Student: The target is a DUF669 domain-containing protein: MALIIKEEKIEYPLAPDGLLDALLVDVVDLGELDTPWGPKHKLSLVFELEDTDSEGKHFIVTKRYTWSLNEKSNLRKDLERWRGSKFSGDELESGVDMEAFIGLNATLFISHNESEEHGKTFANIETILPRKKNNKVVFYDLKASGDYTRVVERENYKEPEEYAAEMNGAS

The starting binder is this nanobody, numbered sequentially along its chain: QLQLVESGGGLVQAGGSLRLSCTASGSVITMGWFRQGPGKEREFVAVINWSDGSTYYVDSVKGRFTISRDNAKNTLYLQMNSLKSEDTAVYYCAAIQKRGGRRSVYWGKGTRVTVSS

A model of the two together, with the target as the first chain:
């Protein structure tokens, strides 16, 4: 008998725009989602900011990608810029472990954009950069605060296939 | 509110140089350059943090481009050397202003750089 867990949508407070220090706290498999370009396997990177909101909770900001490391993919470009090096042929052949990026510090250039449909403001990650202090890269100085719970650890967790079916069926 | 005025774009032969300028009308905590080539998404070029002087460049411009500032003139520069056709784009100045604890990002109108072979 399967235990049914209802999905709970979490809306995060609007993160500040600017150049903001952060760390990766989650990599979320979104499954195969319908797009105007056909079904695409999607991934979400989840960053926790050093900055806190008015209640002392750290801001969360996300960026969604097609899960591909082909030469022209946005995911590959962003990961290579962030880690500071190109993936080798050996790494690409054996596969890149996205979990290995959990905890890696970043500096995010965040802008505020308005949604076309509703005029609602959202935080957009314009670029993901290595975190630097005094022009030196720092990797792990910021630590996760515990404010964020990884999706796979939540009681309402849904497998990527189940999540994707619900999103593709929504009209 | 905060106004950003770029200048210095133009037509230049491959291997040549240009210097872009961006003057901000008020105080800033960060300034940087983005660019958008024909049929491409806007991409990061370089940024400088005003407080600690940290800089970052996209790999494709390292060693060729230098970001700098003149605090007295409230002006950001981008020295572009050894220009390539792939550098052809509209270059946008971006600045972050902090007022009353709130940060805001402002964008310039852009300056066009065309690199001919």
């Amino acid at each position: 008998m399967a235990l049914i867990i209802k999905e709970e949508k979490i809306e995060y407070p609007l993160a500040p725009d600017g150049l903001l220090d952060a760390l990766l706290v989650d990599v979320v498999d979104l499954g195969e989602l319908d797009t105007p370009w056909g079904p695409k396997h999607k991934l979400s990177l989840v960053f926790e900011l050093e900055d806190t909101d008015s209640e002392g909770k750290h801001f969360i900001v996300t960026k969604r990608y097609t899960w591909s490391l082909n030469e022209k993919s946005n995911l590959r470009k962003d990961l290579e810029r962030w880690r500071g090096s190109k993936f080798s042929g050996d790494e690409l052949e054996s596969g890149v472990d996205m979990e290995a990026f959990i905890g890696l510090n970043a500096t995010l250039f965040i802008s505020h954009n308005e949604s076309e449909e509703h005029g609602k403001t959202f935080a957009n990650i314009e670029t993901i950069l290595p975190r630097k202090k005094n022009n030196k890269v720092v990797f792990y100085d910021l630590k996760a605060s515990g404010d964020y719970t990884r999706v796979v650890e939540r009681e309402n967790y849904k497998e990527p296939e189940e999540y994707a079916a619900e999103m593709n069926g929504a009209s | 509110q905060l106004q950003l005025v770029e200048s210095g774009g133009g037509l230049v032969q491959a291997g040549g140089s240009l210097r872009l300028s961006c003057t901000a009308s008020g105080s800033v905590i960060t300034m940087g350059w983005f660019r958008q080539g024909p049929g491409k998404e806007r991409e990061f070029v370089a940024v400088i943090n005003w407080s600690d002087g940290s800089t970052y460049y996209v790999d494709s411009v390292k060693g060729r481009f230098t970001i700098s500032r003149d605090n007295a003139k409230n002006t950001l520069y981008l020295q572009m050397n050894s220009l390539k056709s792939e550098d052809t784009a509209v270059y946008y100045c971006a600045a972050i202003q902090k007022r009353g604890g709130r940060r805001s990002v402002y964008w310039g109108k852009g300056t066009r750089v065309t690199v001919s072979s």

Tutor: Every structure and outcome here is predicted, with nothing measured in a lab.

Student: The first trial is S104→T in the binder, where the serine's backbone hydrogen-bonds to target D17. Can I order it without worrying about losing binding?

Tutor: Yes, predicted binding holds steady. Threonine only grazes D17, and binder A94 loses contact with target F109, so both contacts seem dispensable. The start remains the working design.

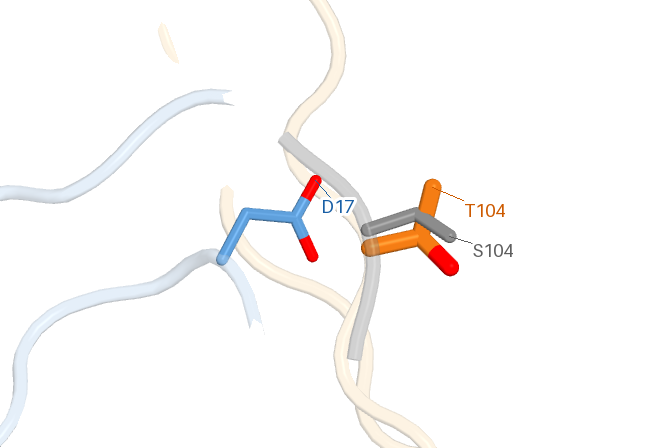
S104→T beside target D17, with the old side chain gray, the new one orange and target residues blue. In every panel, a dashed line is a polar contact in that particular model; the text counts only contacts that most of the models share.

Student: Binder S54 rests against target K132 and hydrogen-bonds to the backbone of N135. Does S54→T help or harm?

Tutor: Neither, really, in the prediction. Threonine keeps the K132 contact but loses the hydrogen bond, which apparently contributes little. Serine stays.

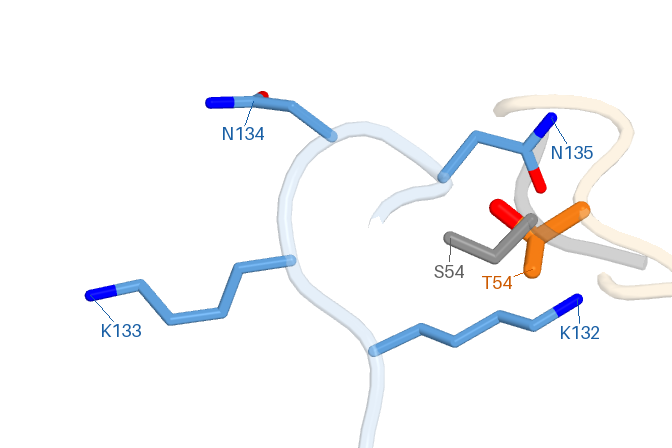
S54→T beside the target loop from K132 to N135.

Student: Binder Y56 lies against target L129, P130 and K132. How would you categorise Y56→V?

Tutor: Strongly affinity-reducing, as modelled. No reliable binding arrangement emerges, so there are no new contacts to read. Valine is probably too small to cover the surface the ring spans. Tyrosine stays.

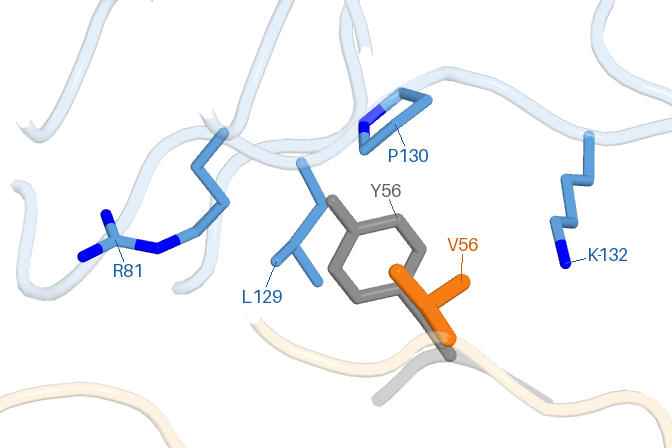
Y56→V with target R81, L129, P130 and K132.

Student: Binder N49 only brushes target L19. Can I safely order N49→R?

Tutor: Yes, binding is expected to improve. Arginine lies along L19 and forms a salt bridge with target D21, while binder D52 gains a hydrogen bond to the backbone of target N134. Its long stem and positive tip likely suit a leucine with an acid nearby. R49 joins the working design.

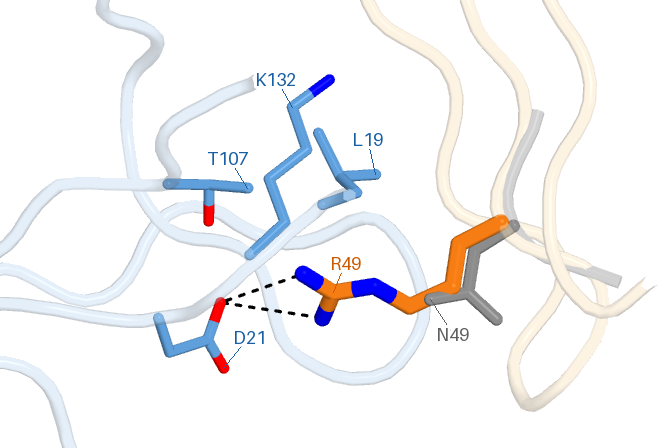
N49→R near target L19 and D21.

Student: Binder V105 touches target D17 and F109, and its backbone hydrogen-bonds to D17. Tell me plainly whether V105→T helps or harms.

Tutor: It harms predicted binding. Threonine keeps the backbone bond and adds a hydrogen bond to D17, but loses the packing against both residues. Nonpolar contact seems worth more here than the added polar bond, so valine stays.

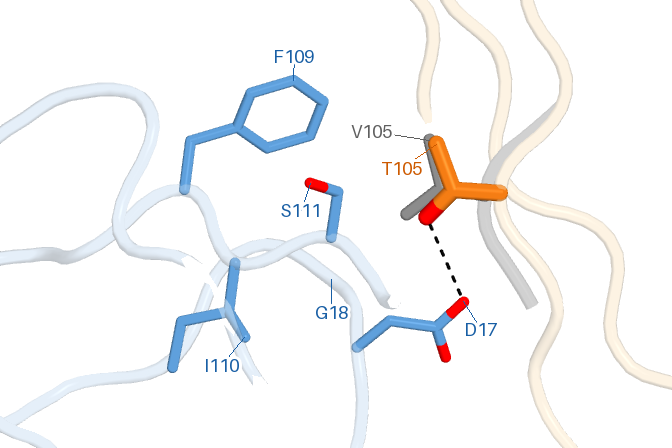
V105→T near target D17 and F109.

Student: Categorise R49→Y, which replaces the binder arginine touching target L19 and pairing with D21.

Tutor: Predicted to be affinity-reducing, by a wide margin. Tyrosine still meets L19, but the salt bridge goes, as do hydrogen bonds from binder D52, S54 and T55 to target N134 and N135. The charge pair may help seat that neighbouring stretch too. Arginine stays.

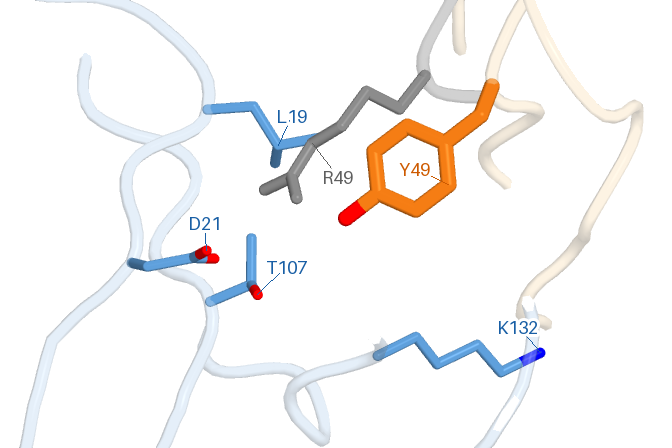
R49→Y near target L19 and D21.

Student: Binder A94 now hardly reaches target F109. Can I order A94→R without losing binding?

Tutor: No, modelled binding drops sharply. Arginine reaches F109, but the binder shifts. Although its D59 gains a salt bridge with target R81, its F34 and R42 lose target E126, and its F44 leaves target T127. There is probably too little room for arginine in the original arrangement. Alanine stays.

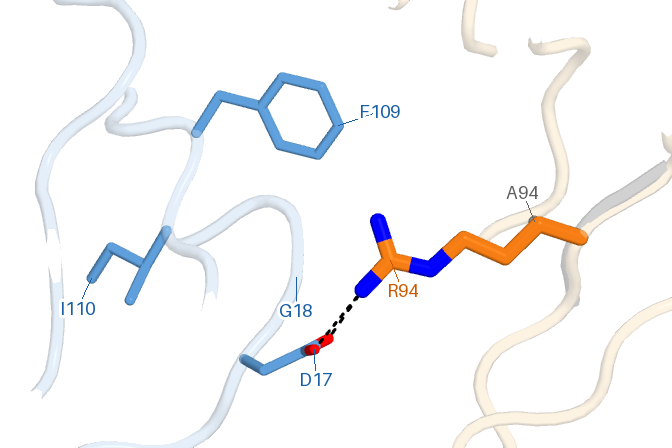
A94→R near target F109 and I110, with the old binder laid onto the new pose.

Student: In the working design, Y56 touches target T107, L129, P130 and K132, and hydrogen-bonds to the K132 backbone. Does Y56→E help or harm?

Tutor: It harms, according to the prediction. Glutamate retains L129 and P130 and forms a salt bridge with K132, but gives up T107 and the backbone bond. Binder S54 and T55 also lose their bonds to target N135. The charge pair apparently cannot replace the ring's broad contact, so tyrosine stays.

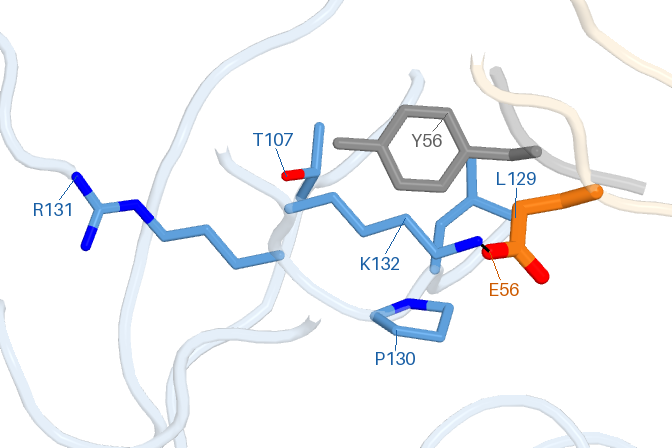
Y56→E among target T107, L129, P130 and K132.

Student: How would you categorise Y56→I, replacing that same tyrosine?

Tutor: Affinity-reducing, as computed. Isoleucine touches only target L129 and K132. Valine, glutamate and isoleucine all fall short, suggesting that this site needs tyrosine's reach and flat ring, and perhaps its hydroxyl. The working design is unchanged.

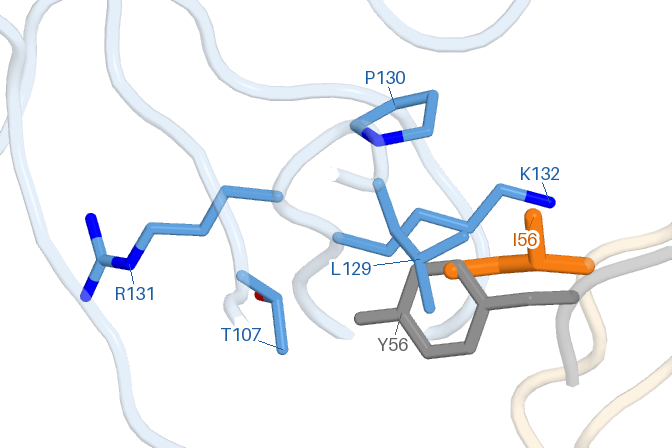
Y56→I among target T107, L129, P130 and K132.

Student: Binder I96 sits against target G18, L19 and F109. Can I order I96→V without worry?

Tutor: Yes, predicted binding improves. Valine, a carbon shorter, keeps G18 and F109 and lets go of L19. The contacts don't explain the gain, though a smaller side chain may fit more comfortably. V96 joins the working design.

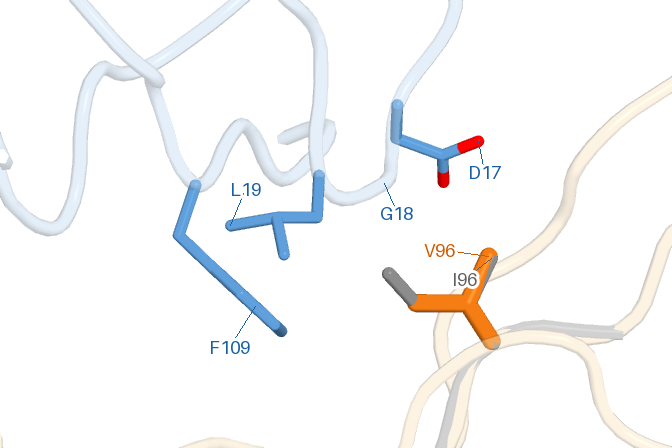
I96→V beside target G18, L19 and F109.

Student: Binder T30 leans on target L19. Plainly, does T30→Y help or harm?

Tutor: It harms predicted binding badly. Tyrosine still touches L19, and binder R103 gains a hydrogen bond to that residue's backbone. However, binder R49, S54 and V96 lose their packing against target L19, K132 and F109, respectively. The ring probably crowds the interface. Threonine stays.

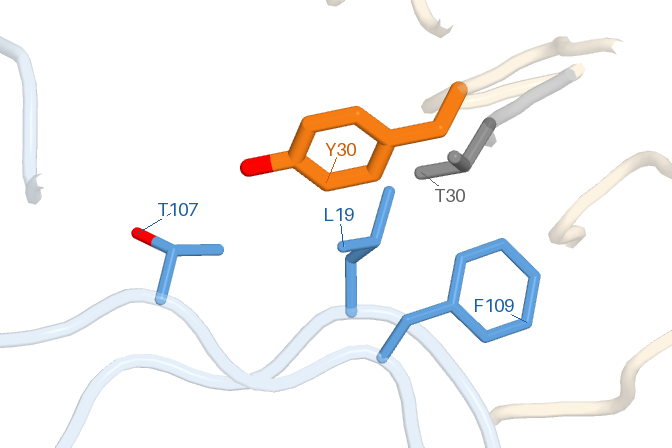
T30→Y near target L19, T107 and F109.

Student: Binder S54 still touches target K132 and bonds to the N135 backbone. Categorise S54→T in the present working design.

Tutor: Affinity-neutral in the prediction. Threonine again keeps K132 and loses the bond, and binder D52 also releases target N134. These loop contacts seem to add little. Serine stays.

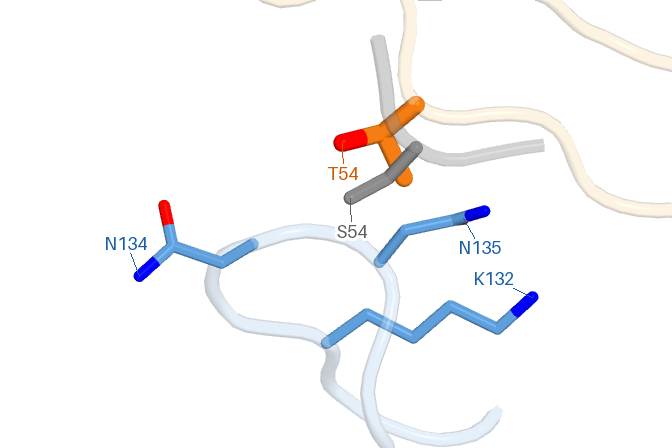
S54→T beside target K132, N134 and N135.

Student: Binder T55 hydrogen-bonds through its backbone to target K132 and N135. Is T55→I safe to order?

Tutor: Yes, binding is expected to improve. Isoleucine makes the same backbone bonds, so the contacts offer no explanation. It might favor the backbone shape those bonds need, but that is a guess. I55 joins the working design.

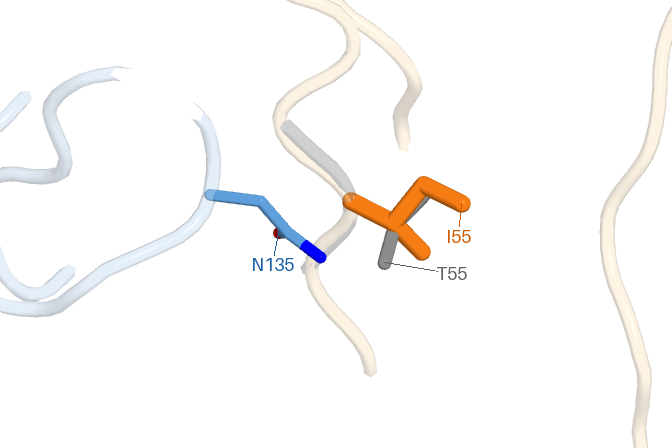
T55→I beside target N135.

Student: Binder S104 now only skims target D17. Does S104→T help or harm here?

Tutor: Neither, really, as modelled. Threonine is just as marginal against D17, so its extra methyl probably has little to engage. Serine stays.

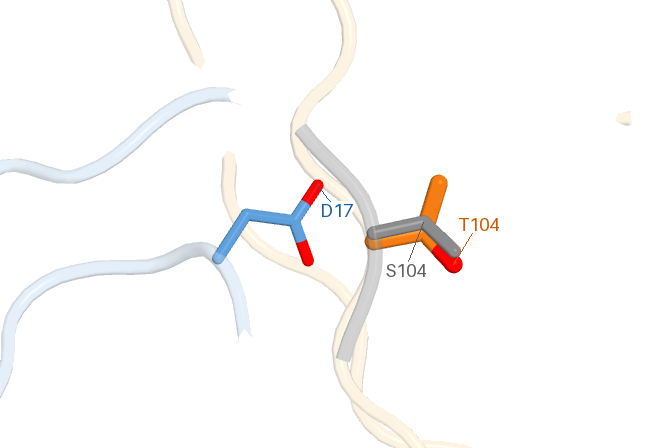
S104→T beside target D17.

Student: Binder K98 has no consistent contact with the target. How would you categorise K98→L?

Tutor: Predicted to be affinity-neutral. Leucine finds no lasting contact either, which likely explains why removing the charge matters so little. Lysine stays.

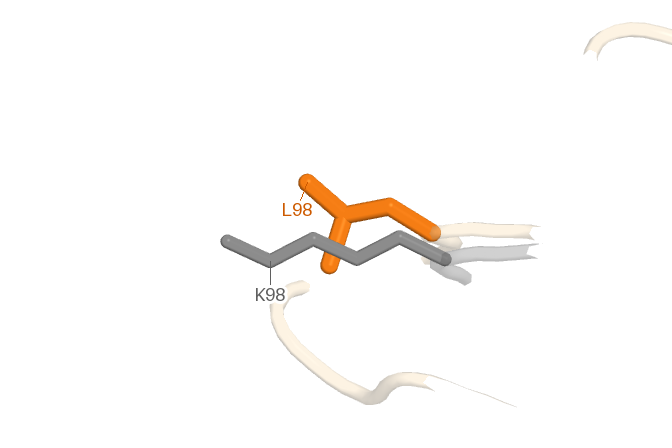
K98→L, with no target residue close enough to be drawn.

Student: Which design comes out best overall?

Tutor: The one carrying the mutations N49→R + T55→I + I96→V. It is predicted to bind far better than the start, and its interface is modelled with confidence.

Its sequence is: QLQLVESGGGLVQAGGSLRLSCTASGSVITMGWFRQGPGKEREFVAVIRWSDGSIYYVDSVKGRFTISRDNAKNTLYLQMNSLKSEDTAVYYCAAVQKRGGRRSVYWGKGTRVTVSS

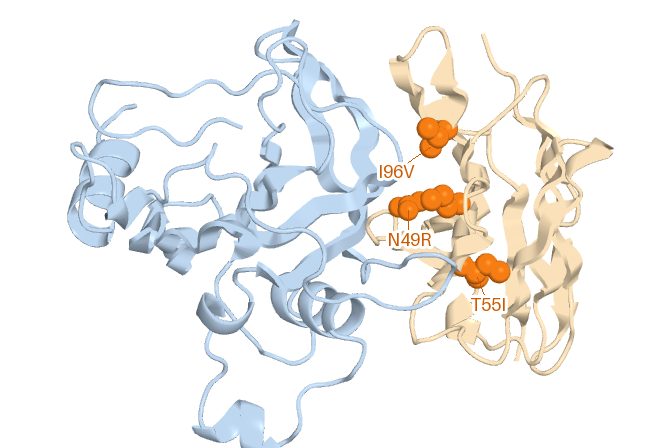
The whole final complex, with the target pale blue, the binder pale orange and side chains that differ from the start as orange spheres.

Student: What does this target want from a binder?

Tutor: The predictions favor close nonpolar packing supported by well-placed charges. Binder F34, V96, V105 and W107 gather around target F109, while binder T30, V47 and R49 cover target L19. Binder F44 meets target T127 and L129. Tyrosine is preferred at binder position 56, where it spans target T107, L129, P130 and K132.

Binder arginines at 42, 49 and 103 pair with target E126, D21 and D51, respectively, though only position 49 is tested directly. The predictions also favor compact valines at binder positions 96 and 105, and isoleucine at 55, whose backbone holds the target loop at K132 and N135.

They argue against bulky replacements at binder positions 30 and 94, a polar side chain at 105, and giving up the ring at 56 or the positive charge at 49. Binder positions 54, 98 and 104 tolerate the mutations tried, with no predicted gain.